# Fitting an antibody to a UBP-type domain

Acidic side chains cover much of this site, interspersed with exposed aromatic rings and an arginine. A binder has to cover the rings without stranding the neighbouring charges away from water. The target is a UBP-type domain-containing protein from the Terrabacteria group, and the binder is an antibody Fv. All structures and binding outcomes here are computed rather than measured.

Target sequence: MSCGHLTEAGTAEPGTTDECPDCVAIGNTDWVHLRSCLTCGHVGCCDSSPYRHASVHFEQTGHPVMRSIQPGESWRWCYVDEEIG

Starting antibody: VH: QVHLVQSGSELKKPGASVKVSCKASGYLSKYNDIKWVRQAPGQGLEWMGWIHRGAGIPAYAQGFTGRFVFSLDTSVDTAFLEISSLKTEDTGIYYCATSSDSDPYPDVRDPYRLDVWGRGTLVTVSS VL: QSVLTQPPSASGTPGQSVNISCSGSSSNVRVFRAYWYQQLPGTAPKLLIYRSKKRPSGVPDRFSGSKSDTSASLAISGLRSEDEADYYCATADLLTLEVLFGGGTKLTVL

Residues are numbered sequentially along each chain, without an antibody numbering scheme. Each mutant is built on, and compared with, the best design so far.

## Mutant 1

Heavy-chain His52, which hydrogen-bonds to the backbone of target Ser48, goes to Gln. Heavy-chain Pro106, against target Trp75, Trp77 and Ile84, goes to Ile, and light-chain Leu97, against target Tyr51, to Glu. The predicted hold on the target is far looser. No reliable pose emerges, so the three swaps are hard to separate, though a carboxylate is probably a poor cover for an aromatic ring.

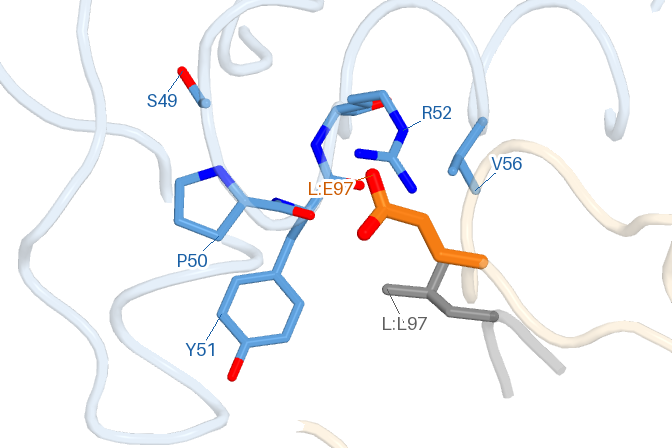
Light-chain Leu97 to Glu, overlaid on the earlier pose near target Pro50, Tyr51 and Arg52, with the old side chain gray, the new one orange and target residues blue. Each close-up shows one of several predicted models, with close polar atoms joined by dashes; only those that persist from model to model count as bonds in the text.

## Mutant 2

The swaps are heavy-chain Tyr105 to Asp, heavy-chain Tyr112 to Met and light-chain Leu94 to Gln. The old residues respectively lie against target Trp75 and Ile84, graze target Arg52 and rest on target Glu59. This mutant is predicted to weaken binding greatly, and its placement is uncertain. Trading a ring for a charge beside hydrophobic residues is one plausible cost.

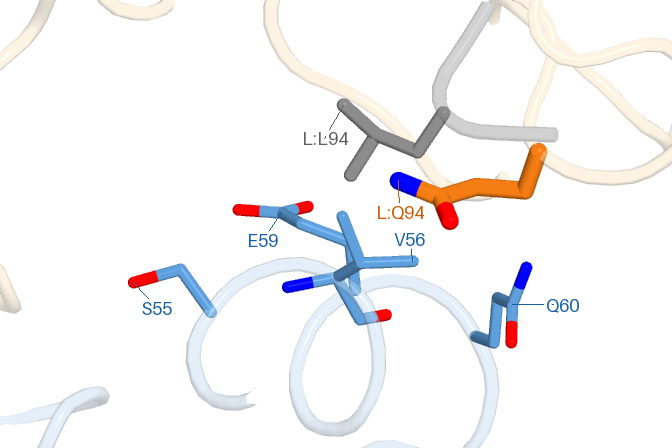
Light-chain Leu94 to Gln, overlaid on the earlier pose near target Ser55 and Glu59.

## Mutant 3

Heavy-chain Tyr105 goes to Phe and Pro106 to Ala, both in CDR-H3 against target Trp75 and Ile84. The computed outcome is a large loss of binding, with no dependable pose. Small as the swaps look, removing the hydroxyl or freeing the backbone from proline may unsettle the loop.

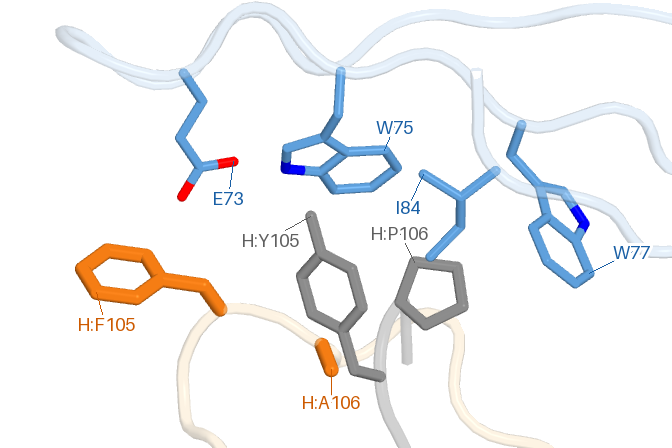
Heavy-chain Tyr105 to Phe and Pro106 to Ala, with target Trp75, Trp77 and Ile84.

## Mutant 4

Two heavy-chain neighbours of target Arg52 change: its salt-bridge partner Asp33 to Glu, and Tyr112, which just brushes it, to Arg. Predicted binding declines steeply, and the complex cannot be modelled with confidence. The longer acid may misplace the bridge, or the new arginine may repel the target's.

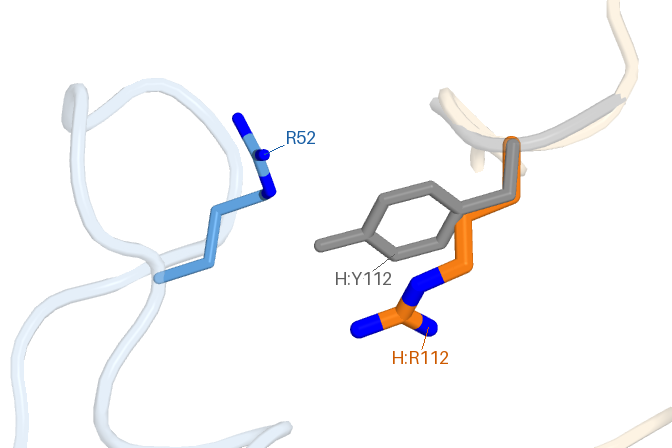
Heavy-chain Tyr112 to Arg, overlaid on the earlier pose beside target Arg52.

## Mutant 5

Heavy-chain Ala55, in glancing contact with target Asp30 and Pro50, goes to Ser. Heavy-chain Asp110 goes to Asn and light-chain Val29 to Pro, neither starting with a steady target contact. This form is predicted to grip more tightly, and all three swaps are carried forward.

Heavy-chain Ser55 settles against target Asp30, light-chain Pro29 grazes target Glu59, and light-chain Val31 now reaches target Val80. Heavy-chain Asn110 still makes no steady contact. A small polar group beside an acid, less negative charge facing an acidic site and a stiffer CDR-L1 could each help, but none is tested alone.

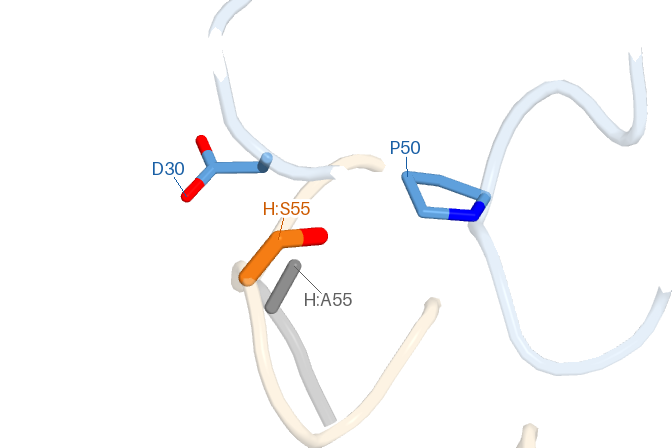
Heavy-chain Ala55 to Ser, with target Asp30 and Pro50.

## Mutant 6

Heavy-chain Pro106, now only skimming target Arg35, Glu73 and Trp75, goes to Lys, and heavy-chain Pro111, against target Asp47 and Arg52, to Val. Light-chain Arg30, which hydrogen-bonds to the target backbone from Phe58 to Gln60, goes to Tyr. The modelled hold is looser.

Heavy-chain Lys106 meets target Trp75, but Val111 keeps only target Arg52, and heavy-chain Arg109 loses its bond to target Ser48. Light-chain Tyr30 touches target Phe58 and Gly62 without the backbone bonds, while light-chain Asn28 gains a bond to target Glu59. Arginine probably suits the exposed carbonyls at this helix end better than a ring does.

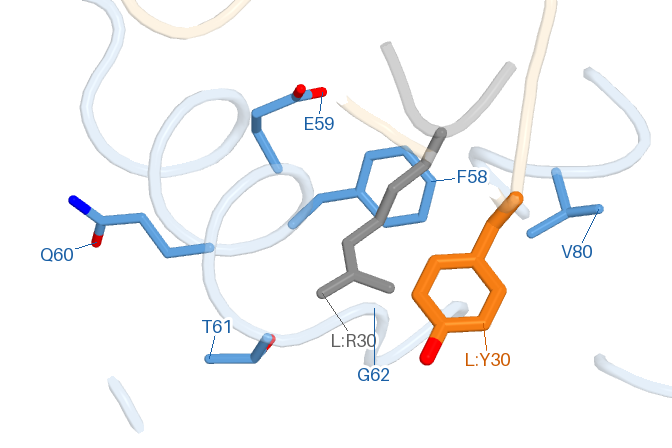
Light-chain Arg30 to Tyr, with target Phe58, Glu59, Gln60 and Gly62.

## Mutant 7

Heavy-chain Pro106, at the fringe of target Trp75, goes to Ser. Light-chain Arg33, salt-bridged to target Glu82 and hydrogen-bonded to the backbone of target Tyr79, goes to Asp. The pair is predicted to weaken binding severely, leaving no credible pose. Setting one acid opposite another is the obvious suspect, although the lost proline may contribute.

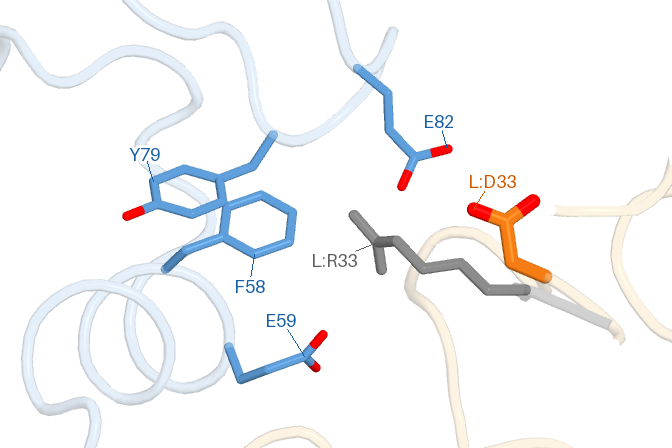
Light-chain Arg33 to Asp, overlaid on the earlier pose near target Tyr79 and Glu82.

## Mutant 8

Heavy-chain Ile57, resting on target Pro50 and Tyr51, goes to Tyr, and light-chain Arg30, at the target's helix end, to Gln. The outcome is a large predicted loss of binding.

Heavy-chain Tyr57 keeps the same partners. Light-chain Gln30 bonds to target Glu59 but no longer to the backbone of target Phe58 or Gln60, and light-chain Val31 leaves target Val80. A shorter, neutral side chain probably caps the helix less well.

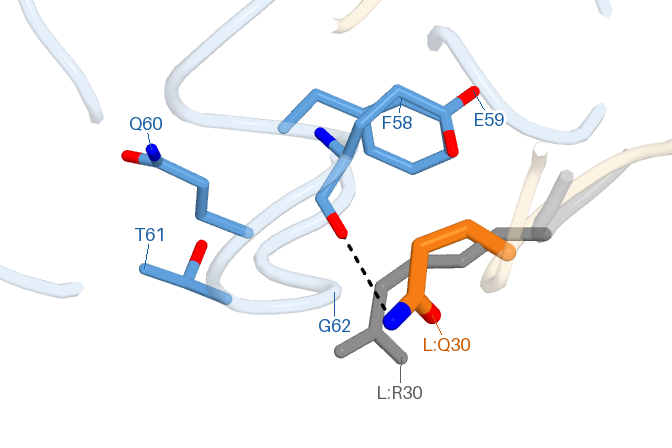
Light-chain Arg30 to Gln, with target Phe58, Glu59, Gln60 and Gly62.

## Mutant 9

Heavy-chain Ser55, against target Asp30, goes to Leu. Heavy-chain Asp107, now hydrogen-bonded to target His33 and salt-bridged to target Arg35, goes to Pro. Computed binding declines.

Leu55 adds contact with target Pro50, while Pro107 trades the polar partners for target Trp75 and Ile84. The new nonpolar contacts apparently do not repay the lost polar ones, or leucine may shield target Asp30 from water.

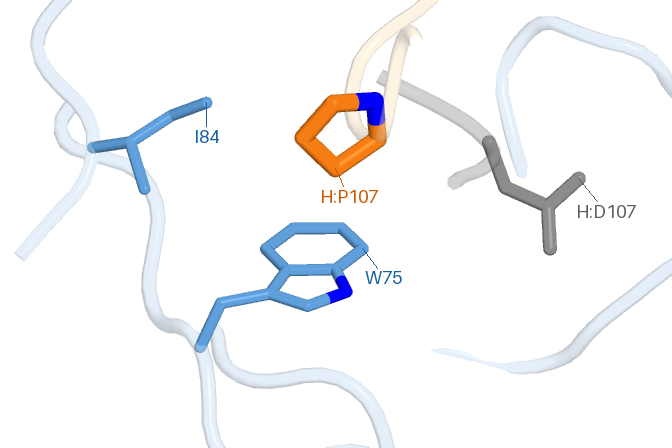
Heavy-chain Asp107 to Pro, with target Trp75 and Ile84 and the old binder overlaid on the new pose.

## Mutant 10

Heavy-chain Pro106, lightly touching target Trp75, goes to Asn, and light-chain Leu94, on target Glu59, to Phe. This form is predicted to grip far less tightly.

Heavy-chain Asn106 only brushes target Ser48. Light-chain Phe94 stays on target Glu59, but light-chain Arg30 loses its packing and hydrogen bonds with that residue. The ring may crowd the arginine out, though a shift in CDR-H3 could also be responsible.

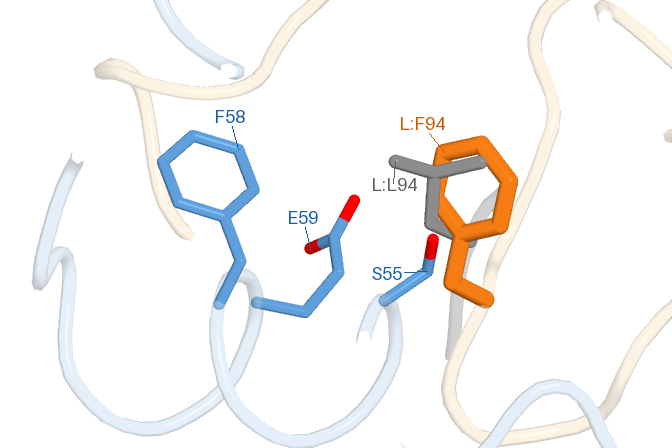
Light-chain Leu94 to Phe, with target Ser55, Phe58 and Glu59.

## Mutant 11

Heavy-chain His52 goes to Arg and Ile57 to Tyr, where the old residues cover the target loop from Ser48 to Tyr51. Light-chain Arg51, against target Trp77 and salt-bridged to target Glu82, goes to Tyr. The predicted hold is much looser, with no trustworthy pose. The larger heavy-chain residues may not fit the loop, and tyrosine cannot form the salt bridge.

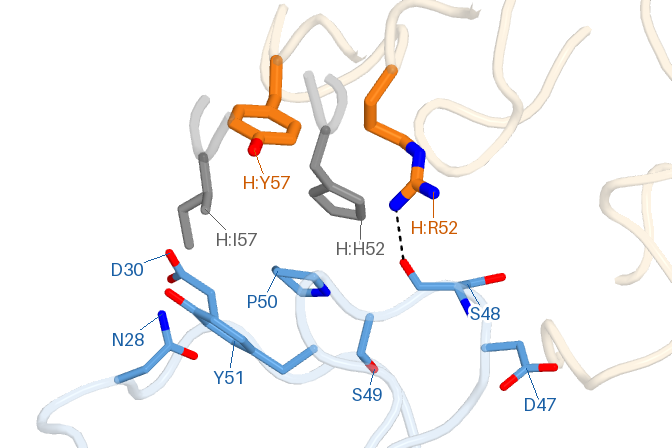
Heavy-chain His52 to Arg and Ile57 to Tyr, with target Ser48, Pro50 and Tyr51.

## Mutant 12

Heavy-chain Asp103, with no steady target contact, goes to Tyr, and heavy-chain Pro111, against target Asp47 and Arg52, to Ala. These swaps are predicted to weaken binding.

Tyr103 finds no lasting partner and Ala111 only grazes the proline's partners, although light-chain Leu95 gains target Gln60. Since Val at heavy-chain 111 also came with a decline, proline's shape or rigidity may matter here.

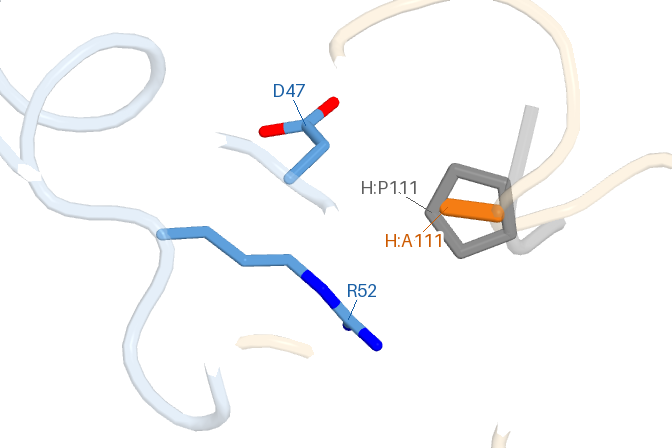
Heavy-chain Pro111 to Ala, with target Asp47 and Arg52.

## Mutant 13

Heavy-chain Tyr112, now hydrogen-bonded to target Arg52, goes to Ile, and light-chain Arg51, paired with target Glu82, to Leu. The computed outcome is a heavy loss of binding, without a well-defined pose. Neither aliphatic side chain can make the polar interaction it replaces, which probably leaves both target charges less well satisfied.

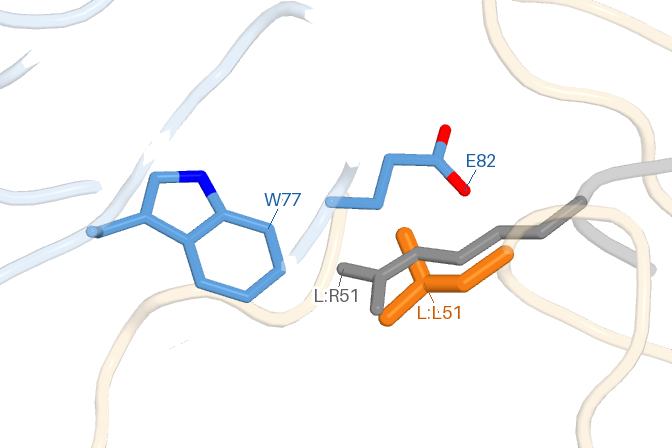
Light-chain Arg51 to Leu, with target Trp77 and Glu82.

## Mutant 14

Heavy-chain Ile57, on target Pro50 and Tyr51, goes to Val, as does heavy-chain Tyr105, on target Ile84. Light-chain Leu95, on target Glu59, goes to Asn. Predicted binding falls sharply.

Heavy-chain Val57 only skims target Asp30 and Tyr51, and light-chain Asn95 loses steady contact. Heavy-chain Val105 reaches target Trp77 and Ile84, and Asp107 gains bonds to target Asp47 and Ser48. However, hydrogen bonds go missing from heavy-chain Tyr112 to target Arg52 and from light-chain Arg30 to target Glu59. The smaller side chains seem to let the interface slip.

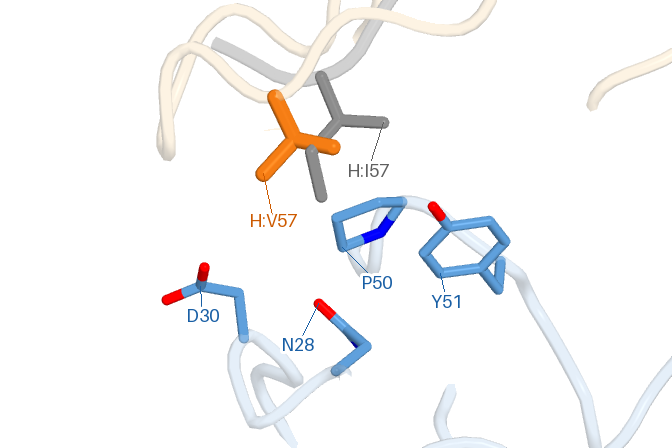
Heavy-chain Ile57 to Val, with target Asp30, Pro50 and Tyr51.

## Mutant 15

Heavy-chain Arg109, hydrogen-bonded to target Ser48, goes to Pro, and light-chain Ala34, without a steady target contact, to Gly. This form is predicted to grip more tightly, and both swaps are kept.

Heavy-chain Pro109 lies against target Asp47 and Ser48, and light-chain Gly34 still has no steady partner. Heavy-chain Asp107 loses its salt bridge to target Arg35, so the contacts alone do not explain the gain. Proline may hold CDR-H3 in a suitable shape, but an indirect effect of the glycine remains possible.

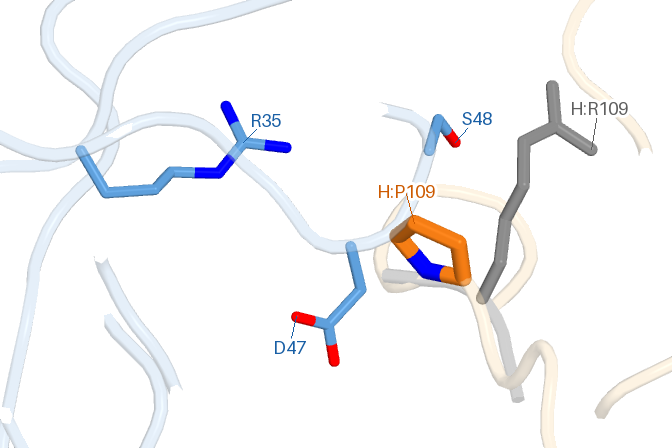
Heavy-chain Arg109 to Pro, with target Arg35, Asp47 and Ser48.

## Mutant 16

Heavy-chain Pro109, on target Asp47 and Ser48, goes to Asp, and heavy-chain Pro111, on target Asp47 and Arg52, to Ile. The modelled hold is looser.

Asp109 merely grazes target Trp77, perhaps repelled by target Asp47, while Ile111 keeps its partners. Heavy-chain Asp107 regains the bridge to target Arg35, but heavy-chain Tyr112 loses its bond to target Arg52 and light-chain Arg51 its bridge to target Glu82. This again suggests that the prolines organize the loop.

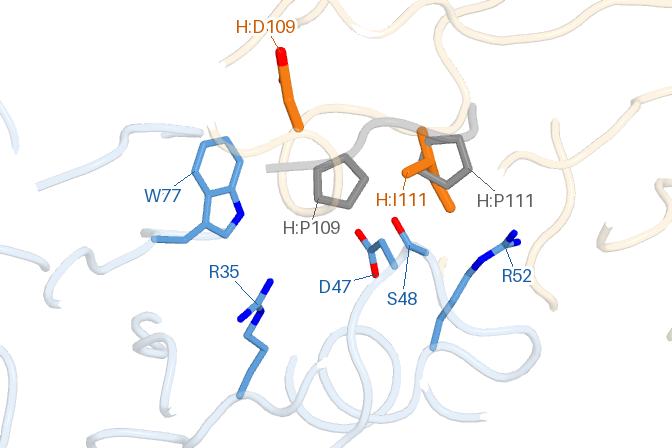
Heavy-chain Pro109 to Asp and Pro111 to Ile, with target Asp47, Ser48, Arg52 and Trp77.

## Mutant 17

Heavy-chain Asp107, now against target Trp75, goes to Gly. Light-chain Arg33, bound to target Tyr79 and Glu82, goes to Asn, and light-chain Leu97, on target Tyr51 and Arg52, to Glu. The combination is predicted to weaken binding greatly and gives no reliable pose. Losing the arginine's charge, losing the leucine's packing and loosening CDR-H3 are all plausible causes.

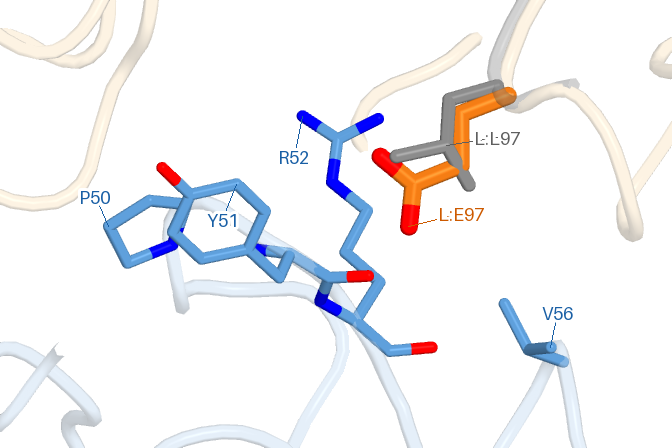
Light-chain Leu97 to Glu, with target Pro50, Tyr51 and Arg52.

## The resulting design

Mutant 15 is the best overall, with a confidently modelled interface and far stronger predicted binding than the start. It carries heavy-chain Ser55, Pro109 and Asn110 and light-chain Pro29 and Gly34.

Final antibody: VH: QVHLVQSGSELKKPGASVKVSCKASGYLSKYNDIKWVRQAPGQGLEWMGWIHRGSGIPAYAQGFTGRFVFSLDTSVDTAFLEISSLKTEDTGIYYCATSSDSDPYPDVPNPYRLDVWGRGTLVTVSS VL: QSVLTQPPSASGTPGQSVNISCSGSSSNPRVFRGYWYQQLPGTAPKLLIYRSKKRPSGVPDRFSGSKSDTSASLAISGLRSEDEADYYCATADLLTLEVLFGGGTKLTVL

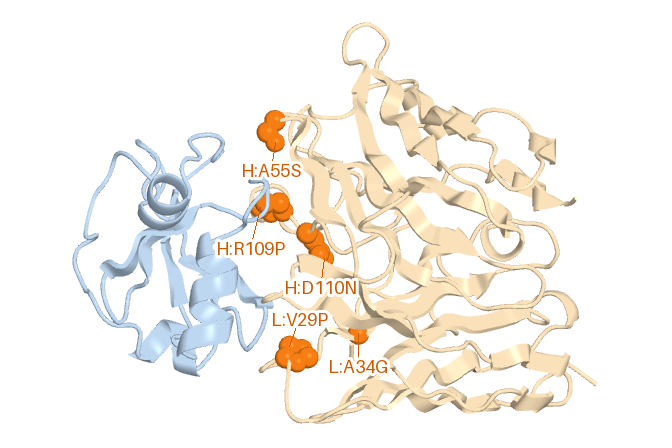
The final complex, with the target pale blue, the binder pale orange and side chains that differ from the start as orange spheres.

## What this target wants

Every mutant combines swaps, so preferences at single positions are inferences. The predictions favor arginines at light-chain 33 and 51 for target Glu82, and at light-chain 30 for the helix end around target Glu59. Target Arg52 is best met by heavy-chain Asp33 and Tyr112.

On the target loop from Ser48 to Tyr51, they favor heavy-chain Trp50, His52 and Ile57 and light-chain Leu97, with a small polar Ser at heavy-chain 55 beside target Asp30. Light-chain Leu94 and Leu95 suit the helix face. In CDR-H3, Tyr105 and Val108 cover the target's Trp75, Trp77 and Ile84 patch, and prolines at 106, 109 and 111 are preferred, probably for loop shape.

The predictions argue against removing those arginines or prolines, putting acids against the target's acids or aromatic rings, and resizing side chains that already fit. Extra contacts are a poor guide when they come at the cost of the polar anchors on target Arg52, Glu59 and Glu82.